Q: How does the starting nanobody sit on its target, a 2-iminobutanoate/2-iminopropanoate deaminase from Nocardiaceae?

Target: MSAPRFPAARHGGGLLFTSGLAAIDPVTMTPSVTDFDEQAAEVFRQLDTALGEAGSTREQVLKLDCYLADRQWFPAWNAAFAAYFPTAAPARTTTVTTLPIDGLLIEIQAIAVAAS

Starting design: QVQLVESGGGSVQAGGSLRLSCAASGNTSSLYYMGWFRQGPGKEREGVASIRTDDGRTYYTDSVKGRFTISQDNAKNTIYLQMNSLKPEDTAMYFCAGSSYPGIIGSENFGYAYWGRGTQVTVSS

Predicted complex (target, then binder):
Amino acid sequence: MSAPRFPAARHGGGLLFTSGLAAIDPVTMTPSVTDFDEQAAEVFRQLDTALGEAGSTREQVLKLDCYLADRQWFPAWNAAFAAYFPTAAPARTTTVTTLPIDGLLIEIQAIAVAAS
Amino acid sequence: QVQLVESGGGSVQAGGSLRLSCAASGNTSSLYYMGWFRQGPGKEREGVASIRTDDGRTYYTDSVKGRFTISQDNAKNTIYLQMNSLKPEDTAMYFCAGSSYPGIIGSENFGYAYWGRGTQVTVSS
């Protein structure tokens, strides 16, 4: 059975919605980097790409959802978040949950203002 | 928009080698990952190898590890796939692919937005 088709991000109503952003190599379907700080940096790099393609900026992110594989990562997540959003931080939710790929430590999803 | 053109396919005896090239043109600064995929007769398309364009880190599927090497020449916006110790099961159409994102978990086309037309590799026993 074929995998479903869906985009990395979608615009509507002046907003950008990203798919889940995660440090996964699409060829192997395994984490592209293994360390938490590297995975967090990778998902923020992906977010920068999605924002740029939509004509948006970090300051225009309104909501960020974060899914951590284990609560031990919460302090490192807080540090990465603060470094990425030194001003104008979005509303935030952080949850601990099993992620869909072994070795994945973090996944994020963002909602931002999009250029019309 | 990005255009990808593969070359270097052909026929080779088992145990032989081939080198595939993929030249990218257009807005290539947006490419974050580039990679090679293949589709054998009657099979689904599968990933072979990928490279992160910013730091050169590479990833391989298990069936090609140790035999295939992906590399890049950023000055030419080109990636390569060196295929050594080829086996009849490596026979497939090989596609170059590129993306502004790493893979999107669960999405058709492995999350890659740009695809070449493919180059045929045939390995005879």
């Amino acid at each position: 059975m074929s995998a479903p088709r869906f985009p990395a991000a979608r615009h509507g109503g002046g907003l950008l919605f990203t798919s889940g952003l995660a440090a996964i190599d699409p060829v192997t379907m395994t984490p592209s980097v293994t360390d938490f700080d590297e995975q967090a940096a990778e998902v923020f790099r992906q977010l920068d790409t999605a924002l740029g393609e939509a004509g948006s900026t970090r300051e225009q992110v309104l909501k960020l959802d974060c899914y951590l594989a284990d609560r031990q990562w919460f302090p490192a997540w807080n540090a990465a978040f603060a470094a990425y959003f030194p001003t104008a931080a979005p509303a935030r939710t952080t949850t601990v949950t099993t992620l869909p790929i072994d070795g994945l430590l973090i996944e994020i999803q963002a909602i931002a203002v999009a250029a019309s | 928009q990005v255009q990808l053109v593969e070359s270097g396919g052909g026929s080779v005896q088992a145990g032989g080698s081939l080198r595939l090239s993929c030249a990218a043109s257009g807005n290539t600064s947006s490419l974050y990952y580039m990679g090679w995929f293949r589709q054998g007769p009657g099979k689904e398309r599968e990933g072979v190898a990928s490279i992160r364009t910013d730091d050169g880190r590479t990833y391989y599927t298990d069936s090609v590890k140790g035999r295939f090497t992906i590399s890049q020449d950023n000055a030419k916006n080109t990636i390569y796939l060196q295929m050594n110790s080829l086996k009849p099961e490596d026979t497939a159409m090989y596609f170059c692919a590129g993306s502004s994102y790493p893979g999107i978990i669960g999405s058709e086309n492995f999350g890659y937005a740009y695809w070449g037309r493919g180059t045929q590799v045939t390995v005879s026993s």

A: The binder's CDR3 lies along the target's N-terminal loop and reaches a helix bearing target Glu42, Arg45 and Glu53. CDR1 and CDR2 meet that helix too and, with the framework, contact the loop around target Asp25, Pro26 and Val27. Numbering is sequential along each chain, and residues are the binder's unless marked as the target's. All structures and outcomes here are predictions, untested by experiment.

Q: What does Ile104Tyr do in CDR3?

A: It is predicted to be deleterious. Ile104 rests against target Phe6 and Ala8. A larger, more polar ring may fit poorly there, but the variant has no reliable pose to show it.

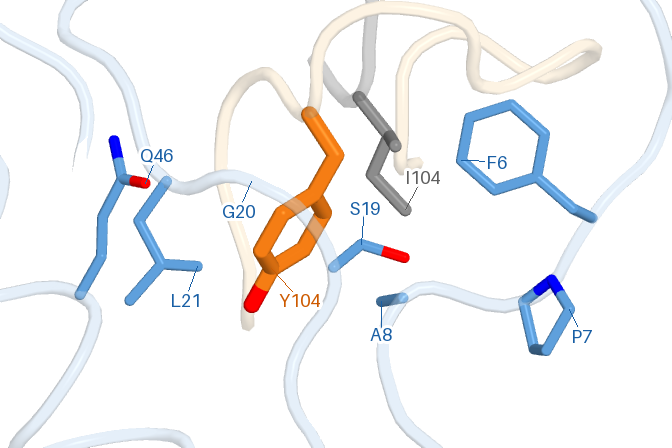
Ile104Tyr near target Phe6 and Ala8, with the old side chain gray, the new one orange and target residues blue. The close-ups each come from a single predicted structure, whose polar contacts are dashed; the text counts only contacts that most of the models share.

Q: What about Pro102Leu, Ile105Ala, Ser107Ala and Glu108Pro?

A: These CDR3 substitutions are expected to hurt. Ile105 contacts target Ile24, Pro100 and Ile101, while Ser107 hydrogen-bonds to the backbone of target Phe6. The new pose is uncertain, but alanines offer less nonpolar surface and no hydroxyl.

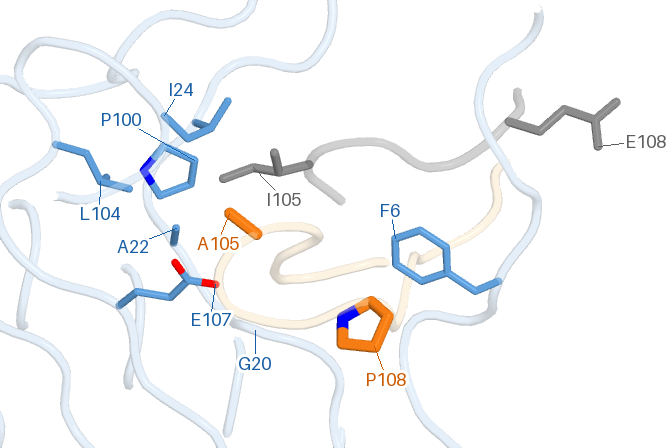
Ile105Ala and Glu108Pro overlaid on the earlier pose, near target Phe6, Ile24 and Pro100.

Q: And Arg57Tyr in CDR2?

A: The predicted effect is deleterious. Arg57 forms a salt bridge with target Glu38, which neutral tyrosine cannot keep. That loss may matter, though the variant cannot be placed confidently.

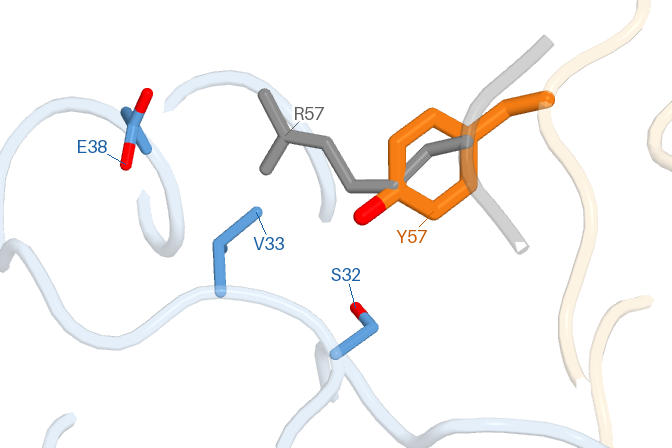
Arg57Tyr beside target Ser32, Val33 and Glu38.

Q: Suppose Arg57Tyr comes with Asp54Ser, Ser100Glu and Ile105Asn?

A: That is also expected to hurt, and no clear pose emerges. It removes the charges paired with target Glu38 and Arg45 and makes position 105 polar. Glu100 might also repel target Glu53, the serine's hydrogen-bond partner.

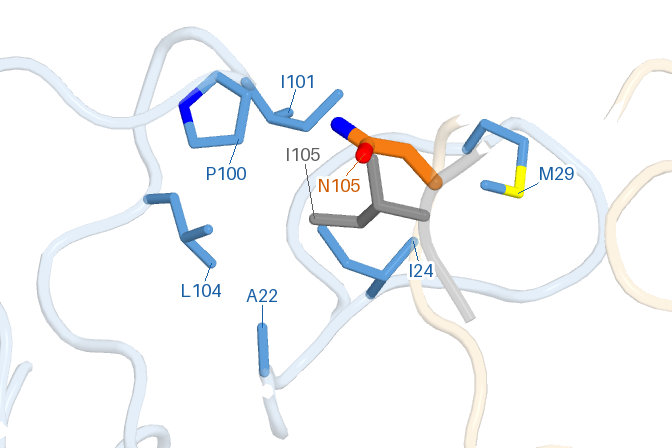
Ile105Asn among target Ile24, Pro100 and Ile101.

Q: How do Arg57Phe, Tyr101Asn, Ile105His and Ser107Tyr fare?

A: They are predicted to be strongly deleterious. Tyr101 in CDR3 lies against target Ala8 and Ala50 and hydrogen-bonds to target Glu53. Asparagine probably cannot span that patch, but with several changes and an unreliable pose, the cause stays open.

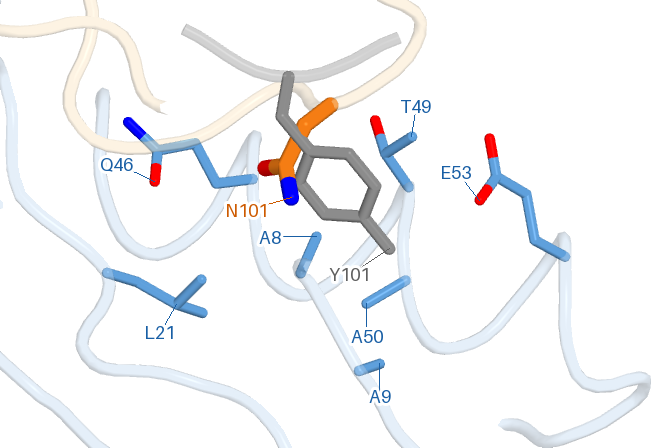
Tyr101Asn overlaid on the earlier pose, near target Ala8, Ala50 and Glu53.

Q: What does Glu108Phe do alone?

A: It is expected to hurt. Glu108 lies along target Ala3 and Arg5, pairing its backbone with that of target Pro4. A bulky, uncharged ring may suit this stretch less well, although its placement is uncertain.

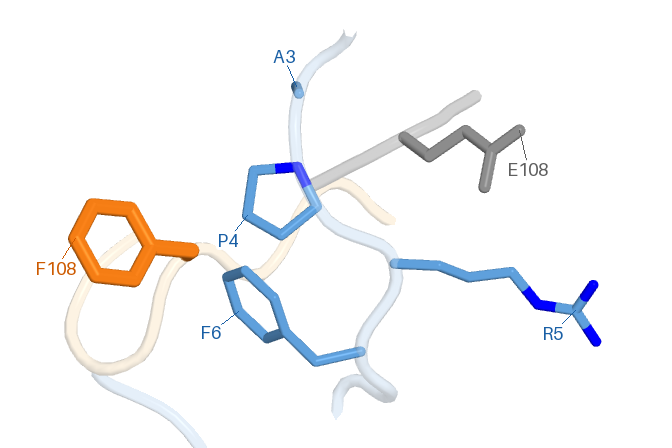
Glu108Phe overlaid on the earlier pose, beside target Ala3, Pro4 and Arg5.

Q: And Arg52Lys, Gly103Ser, Glu108Asp and Phe110Tyr?

A: Though conservative, the set is predicted to be deleterious. Arg52 in CDR2 pairs with target Glu42, whereas Gly103 and Phe110 only graze the target. Shorter side chains at 52 and 108 might reach their partners less well, but no dependable pose confirms this.

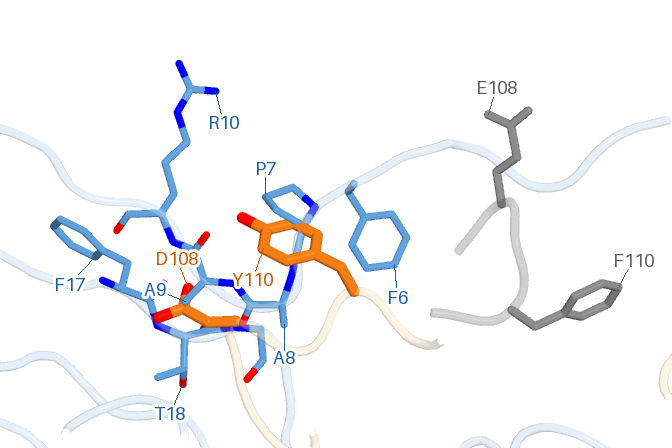
Glu108Asp and Phe110Tyr overlaid on the earlier pose, near target Phe6, Pro7 and Ala8.

Q: What happens with Ile105Phe, Gly106Ser, Ser107His and Glu108Pro?

A: This trial is expected to hurt and leaves the pose unresolved. Residues 106 to 108 follow the target's N-terminal loop. Losing a flexible glycine and adding proline, which lacks a backbone NH, could disturb the hydrogen bonds there.

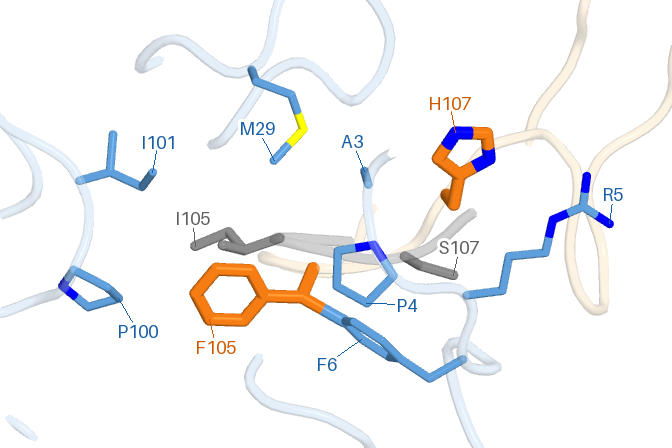
Ile105Phe and Ser107His near target Arg5, Phe6 and Pro100.

Q: What about Tyr32Phe, Tyr33Trp, Ile105Val and Tyr112Lys?

A: Together they are predicted to be beneficial, and this variant replaces the start as the running best. In CDR1, Trp33 covers target Val27 as well as Pro26. Position 112 trades contact with target Pro26 for a salt bridge to target Glu53.

The pose shifts, taking Ile104 from target Phe6 to Met29. Phe32 loses the hydrogen bonds to target Glu42 and Arg45, Val105 leaves the isoleucine's nonpolar patch, and Ser100 releases target Glu53. The gains apparently outweigh these losses, but no single substitution can take the credit.

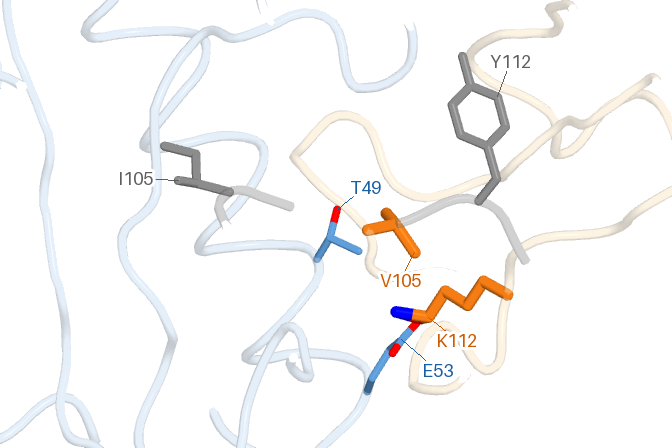
Ile105Val and Tyr112Lys with target Thr49 and Glu53, the old binder overlaid on the new pose.

Q: From there, what do Ser50Trp, Arg52Ile, Tyr59His and Pro102Leu do?

A: They are expected to hurt badly. In CDR2, Ser50 hydrogen-bonds to target Asp25 and touches target Val27, while Pro102 in CDR3 meets target Gln46. Larger residues may crowd both sites, and isoleucine cannot pair with target Glu42. The resulting pose is unclear.

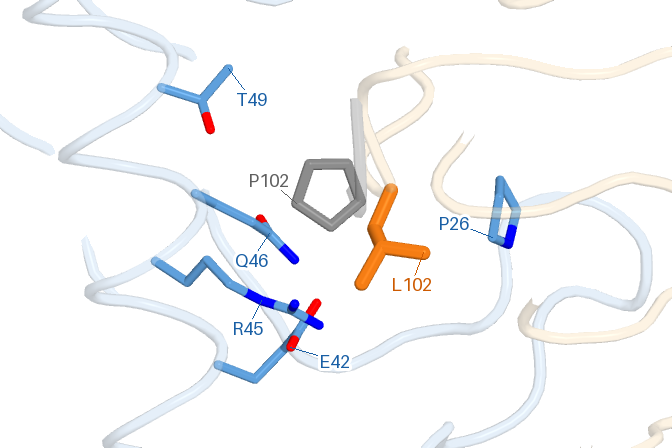
Pro102Leu overlaid on the earlier pose, near target Arg45, Gln46 and Thr49.

Q: And Ser50Thr, Arg52Gln, Gly103Leu and Ile104Phe?

A: The prediction is strongly deleterious, with no trustworthy pose. Gly103 skims target Pro26 and Gln46, perhaps leaving little room for leucine. The set also removes Arg52's charge and alters the side chain resting on target Ile24 and Met29.

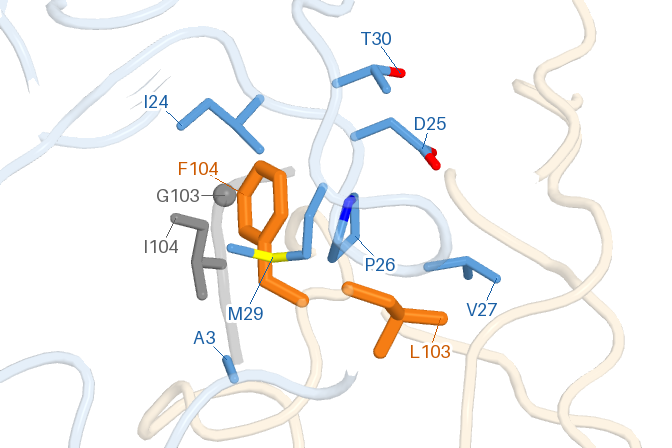
Ile104Phe and Gly103Leu overlaid on the earlier pose, near target Ile24, Pro26 and Met29.

Q: How about Ser50Tyr, Arg57Tyr, Tyr59Lys and Lys112Tyr?

A: These are expected to hurt greatly. They remove the charges paired with target Glu38 and Glu53, plus the ring lying on target Asp25 and Ser32. Tyr50 may also be too large, though the variant's placement is unreliable.

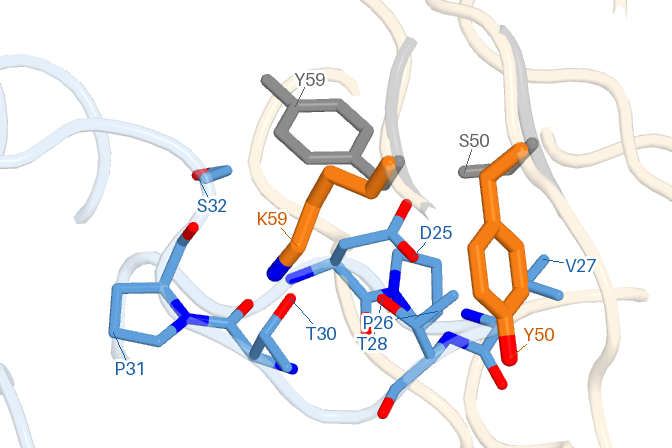
Tyr59Lys and Ser50Tyr overlaid on the earlier pose, near target Asp25, Val27 and Ser32.

Q: What comes of Trp33Tyr, Val105Ala, Gly106Pro and Glu108Pro?

A: A strongly deleterious effect is predicted. In the running best, Trp33 covers target Pro26 and Val27, and Glu108 pairs with target Arg5. A smaller ring, a lost charge and a stiffer CDR3 could each contribute, but no firm pose tells them apart.

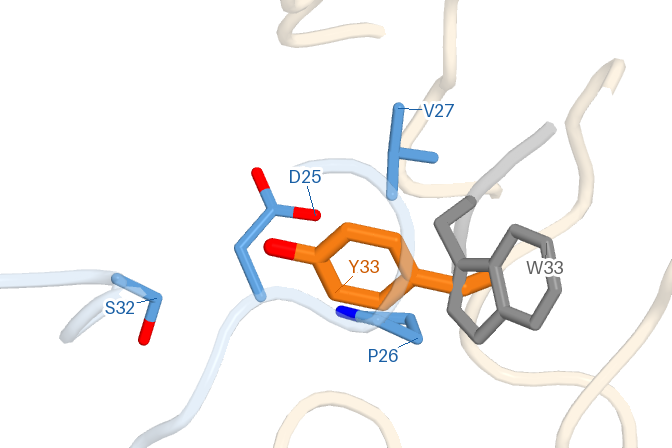
Trp33Tyr beside target Asp25, Pro26 and Val27.

Q: And Arg52Asp, Ile104Trp, Ser107Asp and Phe110Ile?

A: This combination is expected to hurt severely. Arg52Asp puts a negative charge where target Glu42 had a positive partner, and tryptophan may crowd target Ile24 and Met29. Ser107 and Phe110 have little contact to lose. The new arrangement is uncertain.

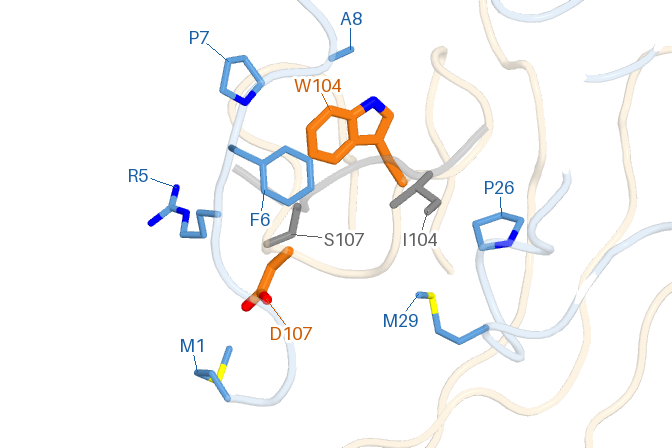
Ile104Trp and Ser107Asp near target Arg5, Phe6 and Met29.

Q: What does Tyr101Phe do?

A: It is expected to help and joins the running best. The ring keeps target Ala8 and Thr49 and adds target Gln46 and Ala50, suggesting that it settles better without the hydroxyl. Phe110 also gains target Ala9 and Ala50, while Lys112 loses its salt bridge.

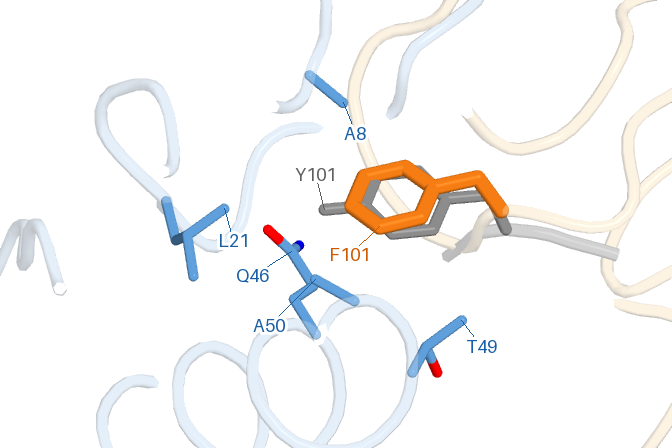
Tyr101Phe among target Ala8, Gln46, Thr49 and Ala50.

Q: What about Ser30Arg, Arg52Tyr, Tyr59Met and Ile104Tyr?

A: The set is predicted to be beneficial and is carried forward. Tyr52 hydrogen-bonds to target Asp25, giving up the bridge to target Glu42 but perhaps easing repulsion from target Arg45. Met59 stays on target Asp25 and Ser32 without tyrosine's hydrogen bond, and Arg30 makes no lasting contact. Arg57 moves from target Glu38 to Val33.

Tyr104 keeps target Ile24 and Met29 and adds target Phe6 and Pro26. Ile104Tyr alone is predicted to hurt the starting design, so its fit may depend on the shifted pose or its companions.

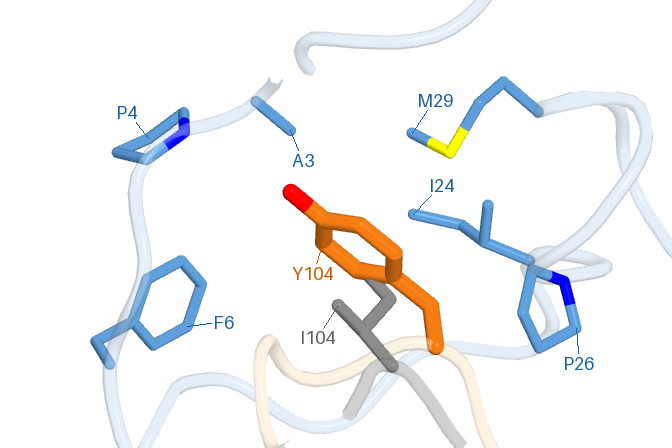
Ile104Tyr among target Phe6, Ile24, Pro26 and Met29.

Q: How do Tyr52Leu, Arg57Asn, Phe101Leu and Val105Ala fare?

A: They are expected to hurt substantially. Leucine cannot keep the hydrogen bond to target Asp25, and the smaller side chains probably lose packing on target Val33, Ala8 and the helix, though the pose is not dependable.

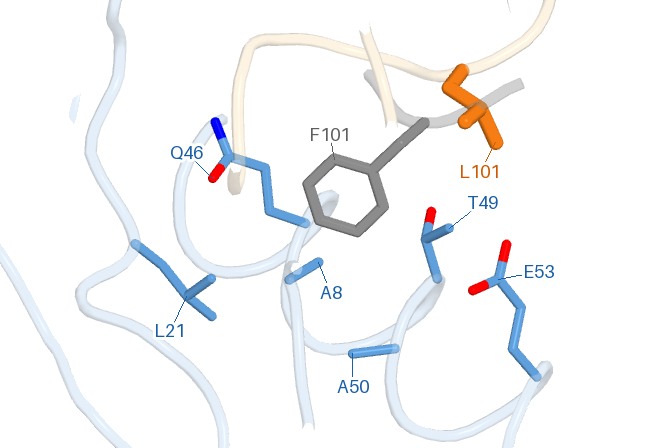
Phe101Leu near target Ala8, Gln46, Thr49 and Ala50.

Q: And Gly35Arg, Tyr52Arg, Asn109Asp and Phe110Ser?

A: These are predicted to be strongly deleterious. Arg35 in CDR1 takes over target Pro26 and Val27, apparently displacing Trp33. Ser110 loses the ring's contacts with target Arg5, Phe6 and Pro7, although Asp109 picks up some. Salt bridges to target Glu38 and Glu42 return but seem not to compensate.

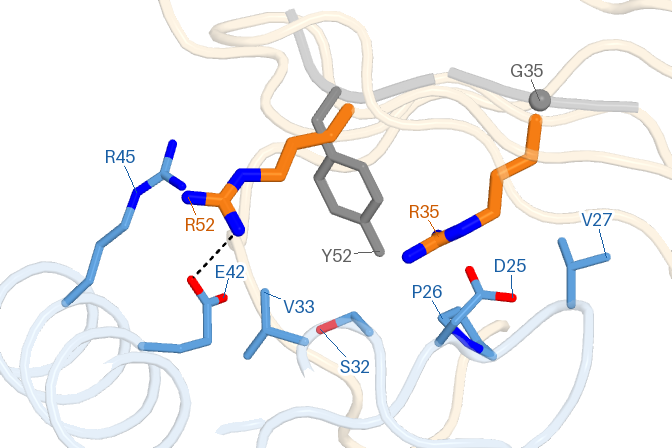
Tyr52Arg and Gly35Arg near target Pro26, Val27, Glu42 and Arg45.

Q: Which design is best overall?

A: It carries Ser30Arg, Tyr32Phe, Tyr33Trp, Arg52Tyr, Tyr59Met, Tyr101Phe, Ile104Tyr, Ile105Val and Tyr112Lys. Together they are expected to help greatly relative to the start, with moderate confidence in the modelled interface.

Final design: QVQLVESGGGSVQAGGSLRLSCAASGNTSRLFWMGWFRQGPGKEREGVASIYTDDGRTMYTDSVKGRFTISQDNAKNTIYLQMNSLKPEDTAMYFCAGSSFPGYVGSENFGKAYWGRGTQVTVSS

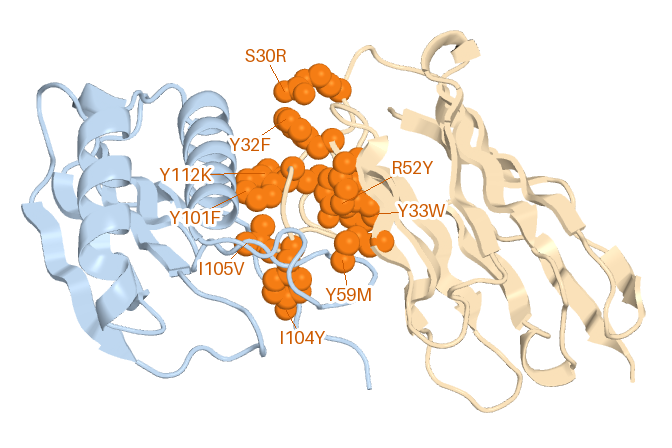
The final complex, with the target pale blue, the binder pale orange and side chains that differ from the start as orange spheres.

Q: What does this target want from a binder?

A: The predictions favor aromatic packing supported by a few polar contacts. The clearest case is Phe101 between target Ala8 and the helix, since that gain comes from a lone substitution. Trp33, framework Phe37 and Tyr104 cover the target loop from Ile24 to Met29, while Val105 and Phe110 give the N-terminal loop nonpolar partners. Compact Pro102 meets the helix, and the long side chains of Arg57 and Met59 reach target Val33 and Ser32. Hydroxyls at 50 and 52 suit target Asp25, and Lys112 pairs with target Glu53 again in the final model.

The predictions disfavor bulk at 35, 50 and 103, new prolines in CDR3, and smaller side chains at 33, 101 and 110, though these lessons come from combined substitutions. Single substitutions in the starting design also argue against trading Arg57 or Glu108 for an aromatic ring.